# Fitting a nanobody to the protease ATP23

The surface this nanobody covers on ATP23, a mitochondrial inner membrane protease from Petrosaviidae, consists mainly of a helix face and a neighbouring strand. It offers both charged side chains and hydrophobic ground.

Target sequence: MAEEDSVPIHRDFSASTGVETSNPHVGMSQDECVDRIRKSLKHPTVRFLREHMEKAGCPVWPRLLTAANCADQGSAGGYASRQGVTICCNHMTIQDEINQVVIHELIHAYDDCRAKNLDWKNCAHHACSEIRANHLSGDCHYKRELLRGFMKIRGHEQECVKRRALKSVRNNPYCSDAAAKDAIEAVWDICYNDTHPFDRAP

Starting nanobody: QVQLVESGGGLVRPGGSLRLSCAASGSISSFYAMGWYRQAPGKQRELVARITSSGSTKYADSVKGRFTISRDNAKNAVYLQMNSLKPEDTAVYYCNAIPKDLFEGEYWGQGTQVTVSS

Predicted structure:
Amino acid sequence: MAEEDSVPIHRDFSASTGVETSNPHVGMSQDECVDRIRKSLKHPTVRFLREHMEKAGCPVWPRLLTAANCADQGSAGGYASRQGVTICCNHMTIQDEINQVVIHELIHAYDDCRAKNLDWKNCAHHACSEIRANHLSGDCHYKRELLRGFMKIRGHEQECVKRRALKSVRNNPYCSDAAAKDAIEAVWDICYNDTHPFDRAP
Amino acid sequence: QVQLVESGGGLVRPGGSLRLSCAASGSISSFYAMGWYRQAPGKQRELVARITSSGSTKYADSVKGRFTISRDNAKNAVYLQMNSLKPEDTAVYYCNAIPKDLFEGEYWGQGTQVTVSS
């Protein structure tokens, strides 16, 4: 009998948890969030990713893109292999955050689609997709890091991507803290430089 | 795929009432929301009323207090009760459904004409 993935990974912290302030935002209503997600699906980058997932012949396309109110403190969204993408409406306030999270989670779906042996319990596999998703979603662009209070100019994007990817991999119950750190370092060069399906990081 | 079929449109005098129905070919429990849009000649399509799967409703300001949206899960249908109709309510009314899976986009009916005229 086919076995469901034993640990769906529903939590990514790409949009909200890198903020250093202690002043939490009031999230958007689920109705507003649905409207903004529908607008996000028209975004050129999102359309590009969906086209390339179709070209890759995805035998397991993410079946669902859903809007939810998430009970945890900071997740922006999540991707569960072969189940879909969830957007945490109550943790976001503007269209840009929705666009970033949708792109981030779709990169996970693209990786799951193109890689036949991707195992989300494997720390290195998870780390690779997190490095790619944080890099390619644009969440680590310099202006966003300044708004978060990070002032470093040179190497800022790489540090942001490492920081955010490590945070996500540490939430993998199959990864010790040491294993998560080792996985990030082991796959860094390959995965940071892998910008597929893009020619370069958007 | 899902088909939406509207009924109940027609000609009515100002102050009158109409009840629009929208029947879905599939279970409406699979939709995040269903609702009604309208489009008058030369104007953009606008939201009239929406009801979510949890029962939350939203109305355009121009119809609040006059129109009521409701759903019947057993009949896979959504209704728009339109009271105190005005000539400016004259339009083609379209049923709309937003699936819970947002990748599916949205579904539209063919439209039903409502004409409010003396």

The target helix presents Gln30, Asp31, Val34, Asp35, Ile37, Arg38 and Leu41, while Leu64 leads into the strand of Leu65, Thr66 and Ala67. Numbering is sequential along each chain, not by an antibody scheme. All structures and binding outcomes here are computed rather than measured. Each step mutates the working design, the best binder so far.

## Step 1. D101E

Binder Asp101, in CDR3, rests against target Leu64 and hydrogen-bonds to the Leu65 backbone. With the working design as the baseline, D101E lowers predicted affinity. No reliable pose emerges, but the extra methylene may misplace the hydrogen-bonding group.

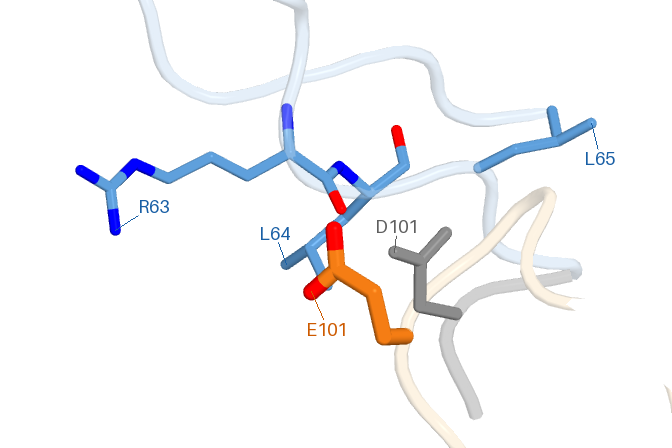
D101E overlaid on the earlier pose, with the old side chain gray, the new one orange, and target Arg63, Leu64 and Leu65 blue. Dashes in these pictures mark polar contacts in a single prediction; the text goes by what most predictions agree on, which may be fewer bonds.

## Step 2. R50H

Binder Arg50, in CDR2, forms a salt bridge with target Asp35, near the like-charged Arg38. With R50H, the complex is expected to be less stable. Its geometry is uncertain; histidine, shorter and mostly neutral, probably cannot keep the bridge.

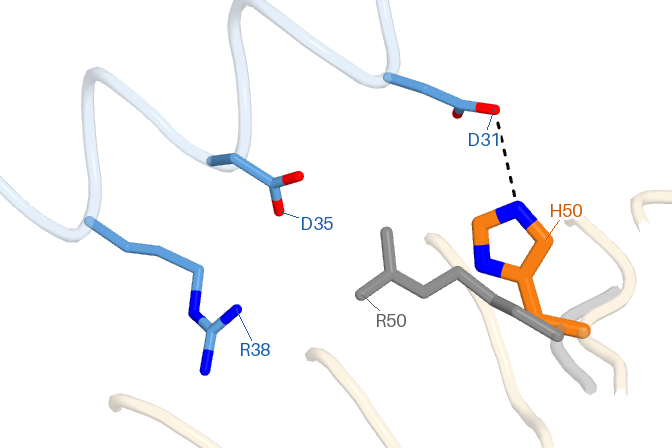
R50H beside target Asp31, Asp35 and Arg38.

## Step 3. Y32W

In CDR1, Tyr32 lies against target Gln30 and Val34 and hydrogen-bonds to Asp31. The Y32W variant is predicted to perform on par with the working design, so tyrosine stays. Tryptophan keeps the packing without the hydrogen bonds, and a new salt bridge from binder Arg50 to target Asp31 may compensate.

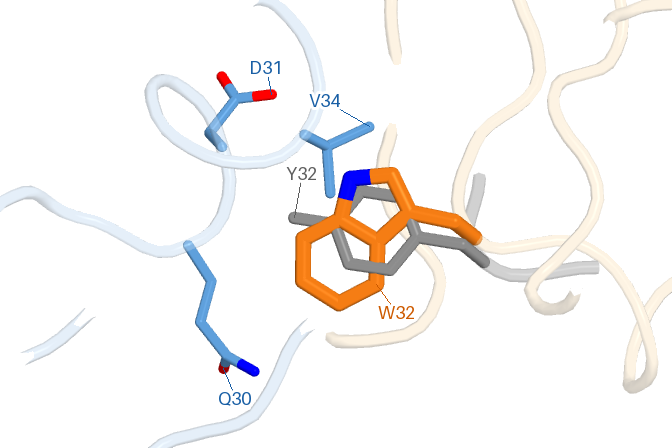
Y32W beside target Gln30, Asp31 and Val34.

## Step 4. Y32D

The same tyrosine, touching target Gln30, Asp31 and Val34, now becomes aspartate. As a result, predicted affinity is lost. The new contacts are unresolved, though a small acid would plausibly cover Val34 poorly and repel Asp31.

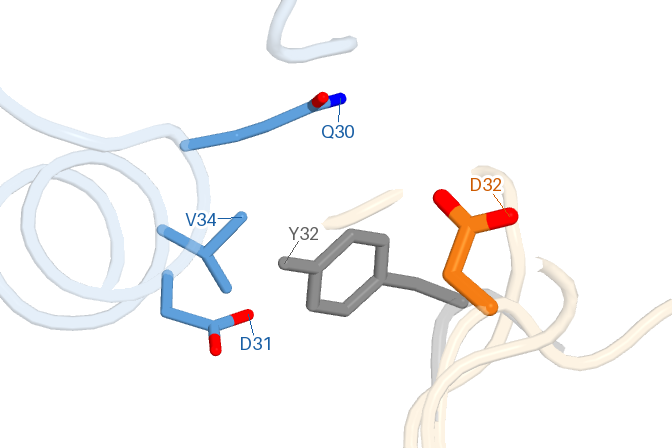
Y32D overlaid on the earlier pose, near target Gln30, Asp31 and Val34.

## Step 5. Y32E and D101N

These mutations replace binder Tyr32, on the target helix, and Asp101, by target Leu64 and Leu65. Relative to the working design, they lower computed affinity. No dependable pose results. Another acid near target Asp31 may be unwelcome, but the two effects cannot be separated.

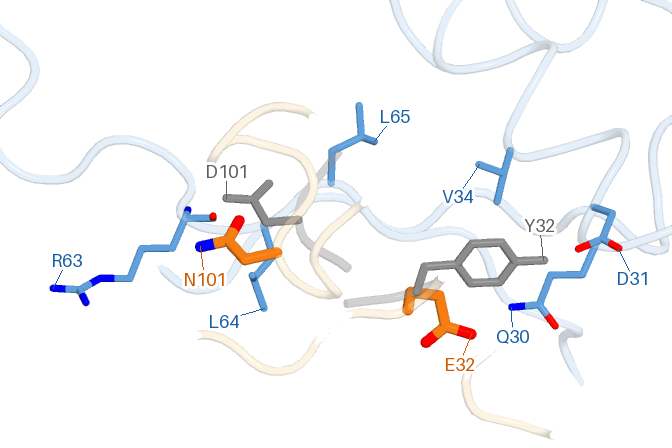
Y32E and D101N overlaid on the earlier pose, near target Asp31, Val34, Leu64 and Leu65.

## Step 6. T52L

Thr52, in CDR2, only grazes target Asp31. If the binder acquires T52L, the complex is predicted to be less stable. The variant cannot be placed reliably, and so faint an original contact does not explain the loss.

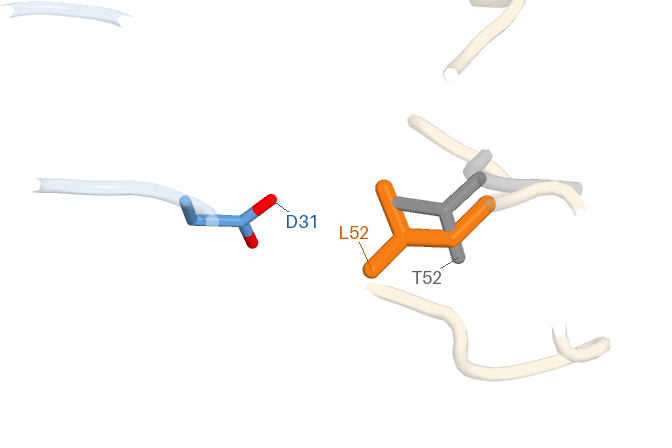
T52L beside target Asp31.

## Step 7. Y32I

Isoleucine replaces binder Tyr32, the neighbour of target Gln30, Asp31 and Val34. In the predictions, Y32I outperforms the working design and is carried forward.

Ile32 gives up the hydrogen bonds but touches target Ala67 as well as Gln30 and Val34. Binder Arg50 gains a bridge to target Asp31, and binder Thr52 packs and hydrogen-bonds with target Gln30, while binder Phe103 loses touch with target Leu64 and Leu106. A compact hydrophobe may let CDR2 settle closer to the helix.

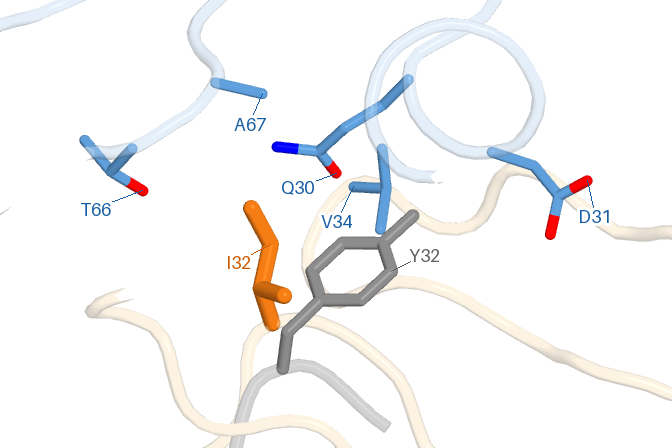
Y32I among target Gln30, Asp31, Val34, Thr66 and Ala67.

## Step 8. E106Y

Glu106, in CDR3, makes a salt bridge with target Arg38. As a result of E106Y, much predicted affinity is lost. There is no trustworthy pose, but removing the countercharge to Arg38 is a likely cause.

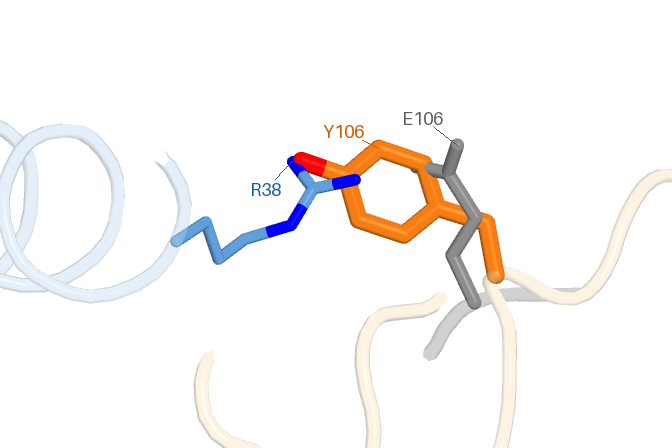
E106Y overlaid on the earlier pose, near target Arg38.

## Step 9. S53V and F103Y

Ser53, in CDR2, brushes target Gln30, while Phe103, in CDR3, leans on target Leu41, Arg50 and Leu65. Against the working design, the pair sharply lowers modelled affinity. The binding mode is unclear. Burying tyrosine's hydroxyl among leucines could be costly, although either mutation may be responsible.

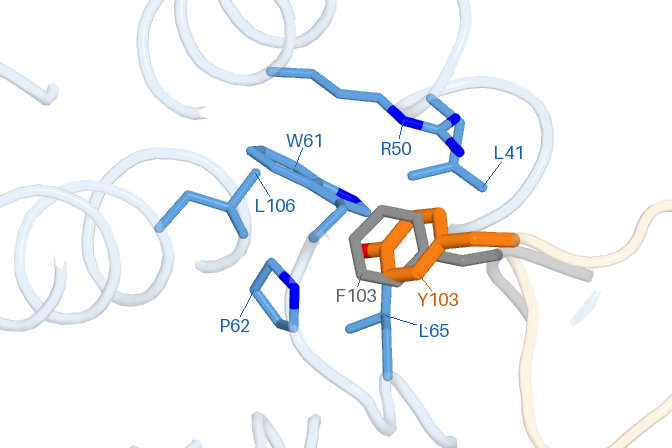
F103Y overlaid on the earlier pose, near target Leu41, Arg50 and Leu65.

## Step 10. R50M

Binder Arg50 now bridges both target Asp31 and Asp35, still close to Arg38. With R50M, the complex is expected to be far less stable. No convincing pose is found. As with histidine, losing the positive charge probably outweighs any relief from repulsion.

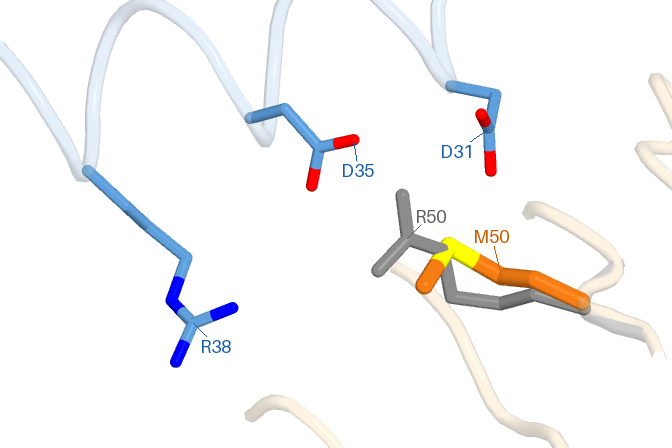
R50M overlaid on the earlier pose, near target Asp31, Asp35 and Arg38.

## Step 11. I98L

Ile98, in CDR3, sits against target Val34 and Arg38. The I98L variant is predicted to perform far worse than the working design. Its placement is uncertain, but because these residues are isomers, shape seems to matter beyond hydrophobicity.

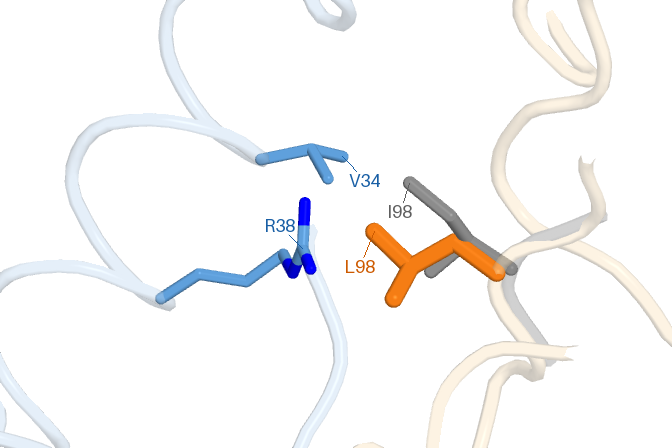
I98L overlaid on the earlier pose, near target Val34 and Arg38.

## Step 12. F103I and E106D

Binder Phe103 touches target Leu41, Arg50 and Leu65, and binder Glu106 pairs with target Arg38. As a result of both mutations, predicted affinity is gained, and they join the working design.

Ile103 keeps the two leucine contacts and Asp106 keeps the salt bridge. In CDR2, Ser54 now meets target Gln30, and Ser56 hydrogen-bonds to the backbone of target Asp31. Smaller side chains of similar chemistry may seat the binder better, but neither mutation can be credited alone.

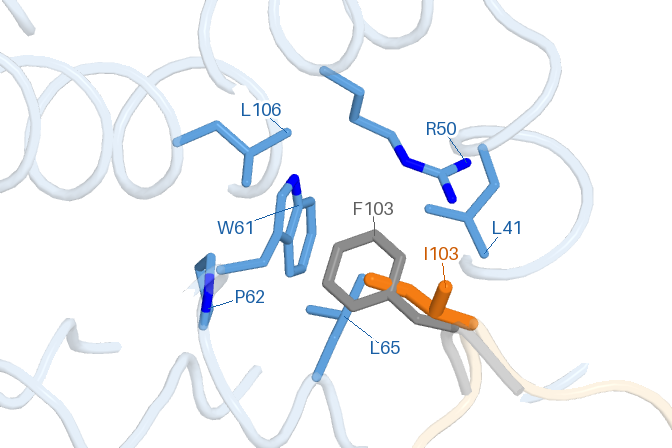
F103I beside target Leu41, Arg50 and Leu65.

## Step 13. K100R

Lys100, in CDR3, lies along target Leu64 and Thr66, and its backbone hydrogen-bonds to Thr66. With the working design as the baseline, K100R greatly lowers predicted affinity. Arginine retains both Thr66 interactions but loses Leu64. Its broad tip may fit poorly, though that hardly explains so large a drop.

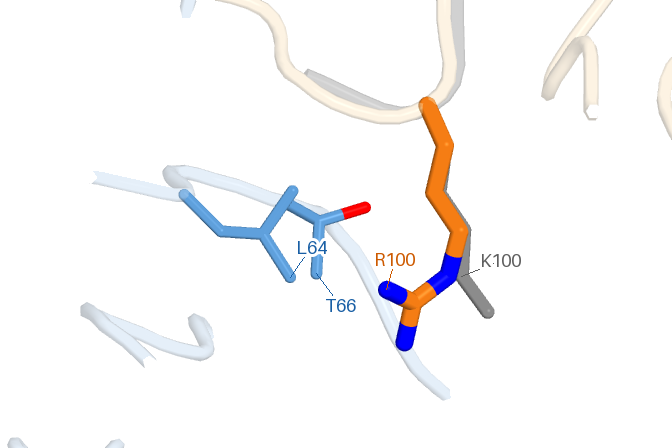
K100R beside target Leu64 and Thr66.

## Step 14. S53R and K100D

Binder Ser53 now hydrogen-bonds to target Gln30, and binder Lys100 contacts target Leu64 and Thr66. Given both mutations, the complex is predicted to be less stable.

The binder adopts a different pose. Its Arg53 bridges to target Glu54 near the like-charged target Arg50, with which binder Asp100 forms a salt bridge and a backbone hydrogen bond. These new pairings apparently do not repay the loss of the original fit.

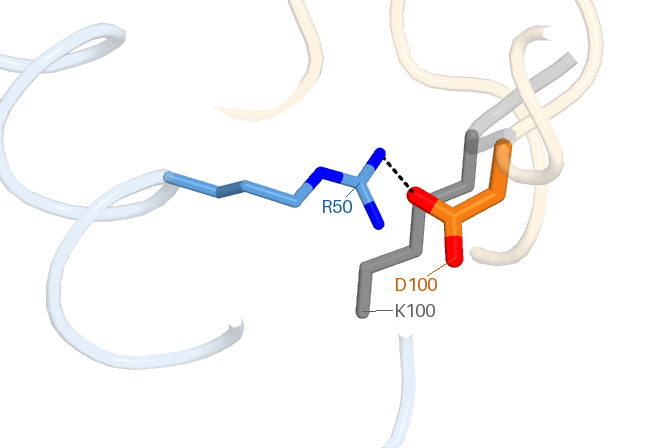
K100D near target Arg50, with the old binder overlaid on the new pose.

## Step 15. A33R

Ala33, in CDR1, has no consistent contact with the target. The A33R variant is predicted to perform better than the working design and is kept.

Arg33 bridges to target Asp31 and Asp35 and hydrogen-bonds to the Asp31 backbone. It lies near target Arg38, which binder Arg50 no longer does, while binder Lys58 loses its contacts with both aspartates. A second arginine on this acidic pair seems worth the trade.

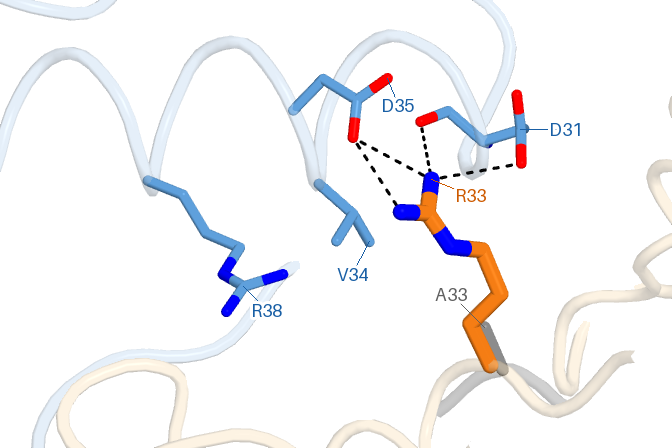
A33R among target Asp31, Val34, Asp35 and Arg38.

## Step 16. I98V and L102D

Binder Ile98 touches target Val34 and Arg38. Leu102, also in CDR3, nestles among target Val34, Ile37, Leu65 and Thr66, pairing backbones with Leu65. With both mutations, much computed affinity is lost, and the working design stands. No pose is well supported. Burying a charge at 102 is a plausible cause, but shortening 98 may contribute.

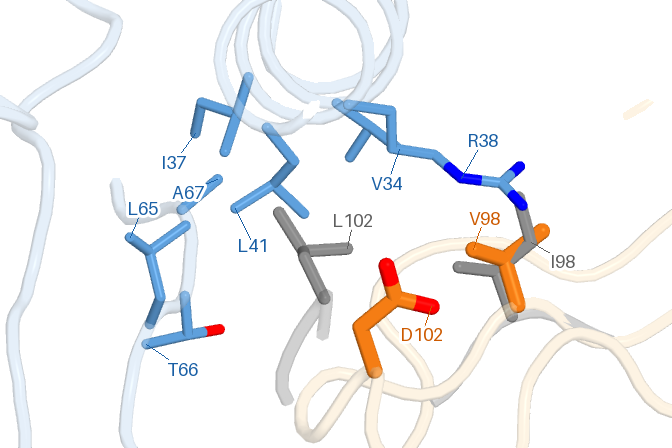
I98V and L102D overlaid on the earlier pose, near target Val34, Ile37, Arg38 and Leu65.

## What this target wants

The best design carries Y32I, A33R, F103I and E106D, and is predicted to bind far better than the start, with a confidently modelled interface.

Final sequence: QVQLVESGGGLVRPGGSLRLSCAASGSISSFIRMGWYRQAPGKQRELVARITSSGSTKYADSVKGRFTISRDNAKNAVYLQMNSLKPEDTAVYYCNAIPKDLIEGDYWGQGTQVTVSS

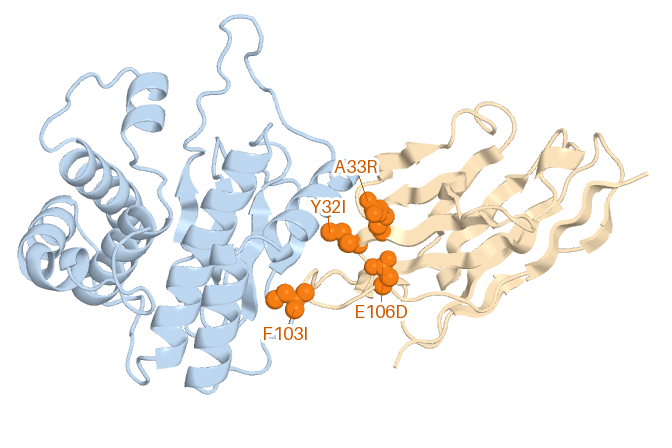
The final complex, with the target pale blue, the binder pale orange and side chains that differ from the start as orange spheres.

The predictions favor complementary charges along the helix: binder arginines at 33 and 50 facing target Asp31 and Asp35, and an acid at binder position 106 facing target Arg38. Small polar residues at binder positions 52 to 54 supply hydrogen bonds to target Gln30.

Over the hydrophobic ground around target Val34 and Leu65, they favor binder Ile32, Ile98, Leu102 and Ile103, the last tested only alongside Asp106. Binder Lys100 and Asp101 are best retained along the target strand.

They disfavor an acid at binder position 32, neutral residues at 50 or 106, and leucine at 52. More polar residues at 102 or 103 are suspect, though only from paired mutations. Even conservative swaps such as I98L, K100R and D101E reduce predicted affinity, so shape needs as much care as charge.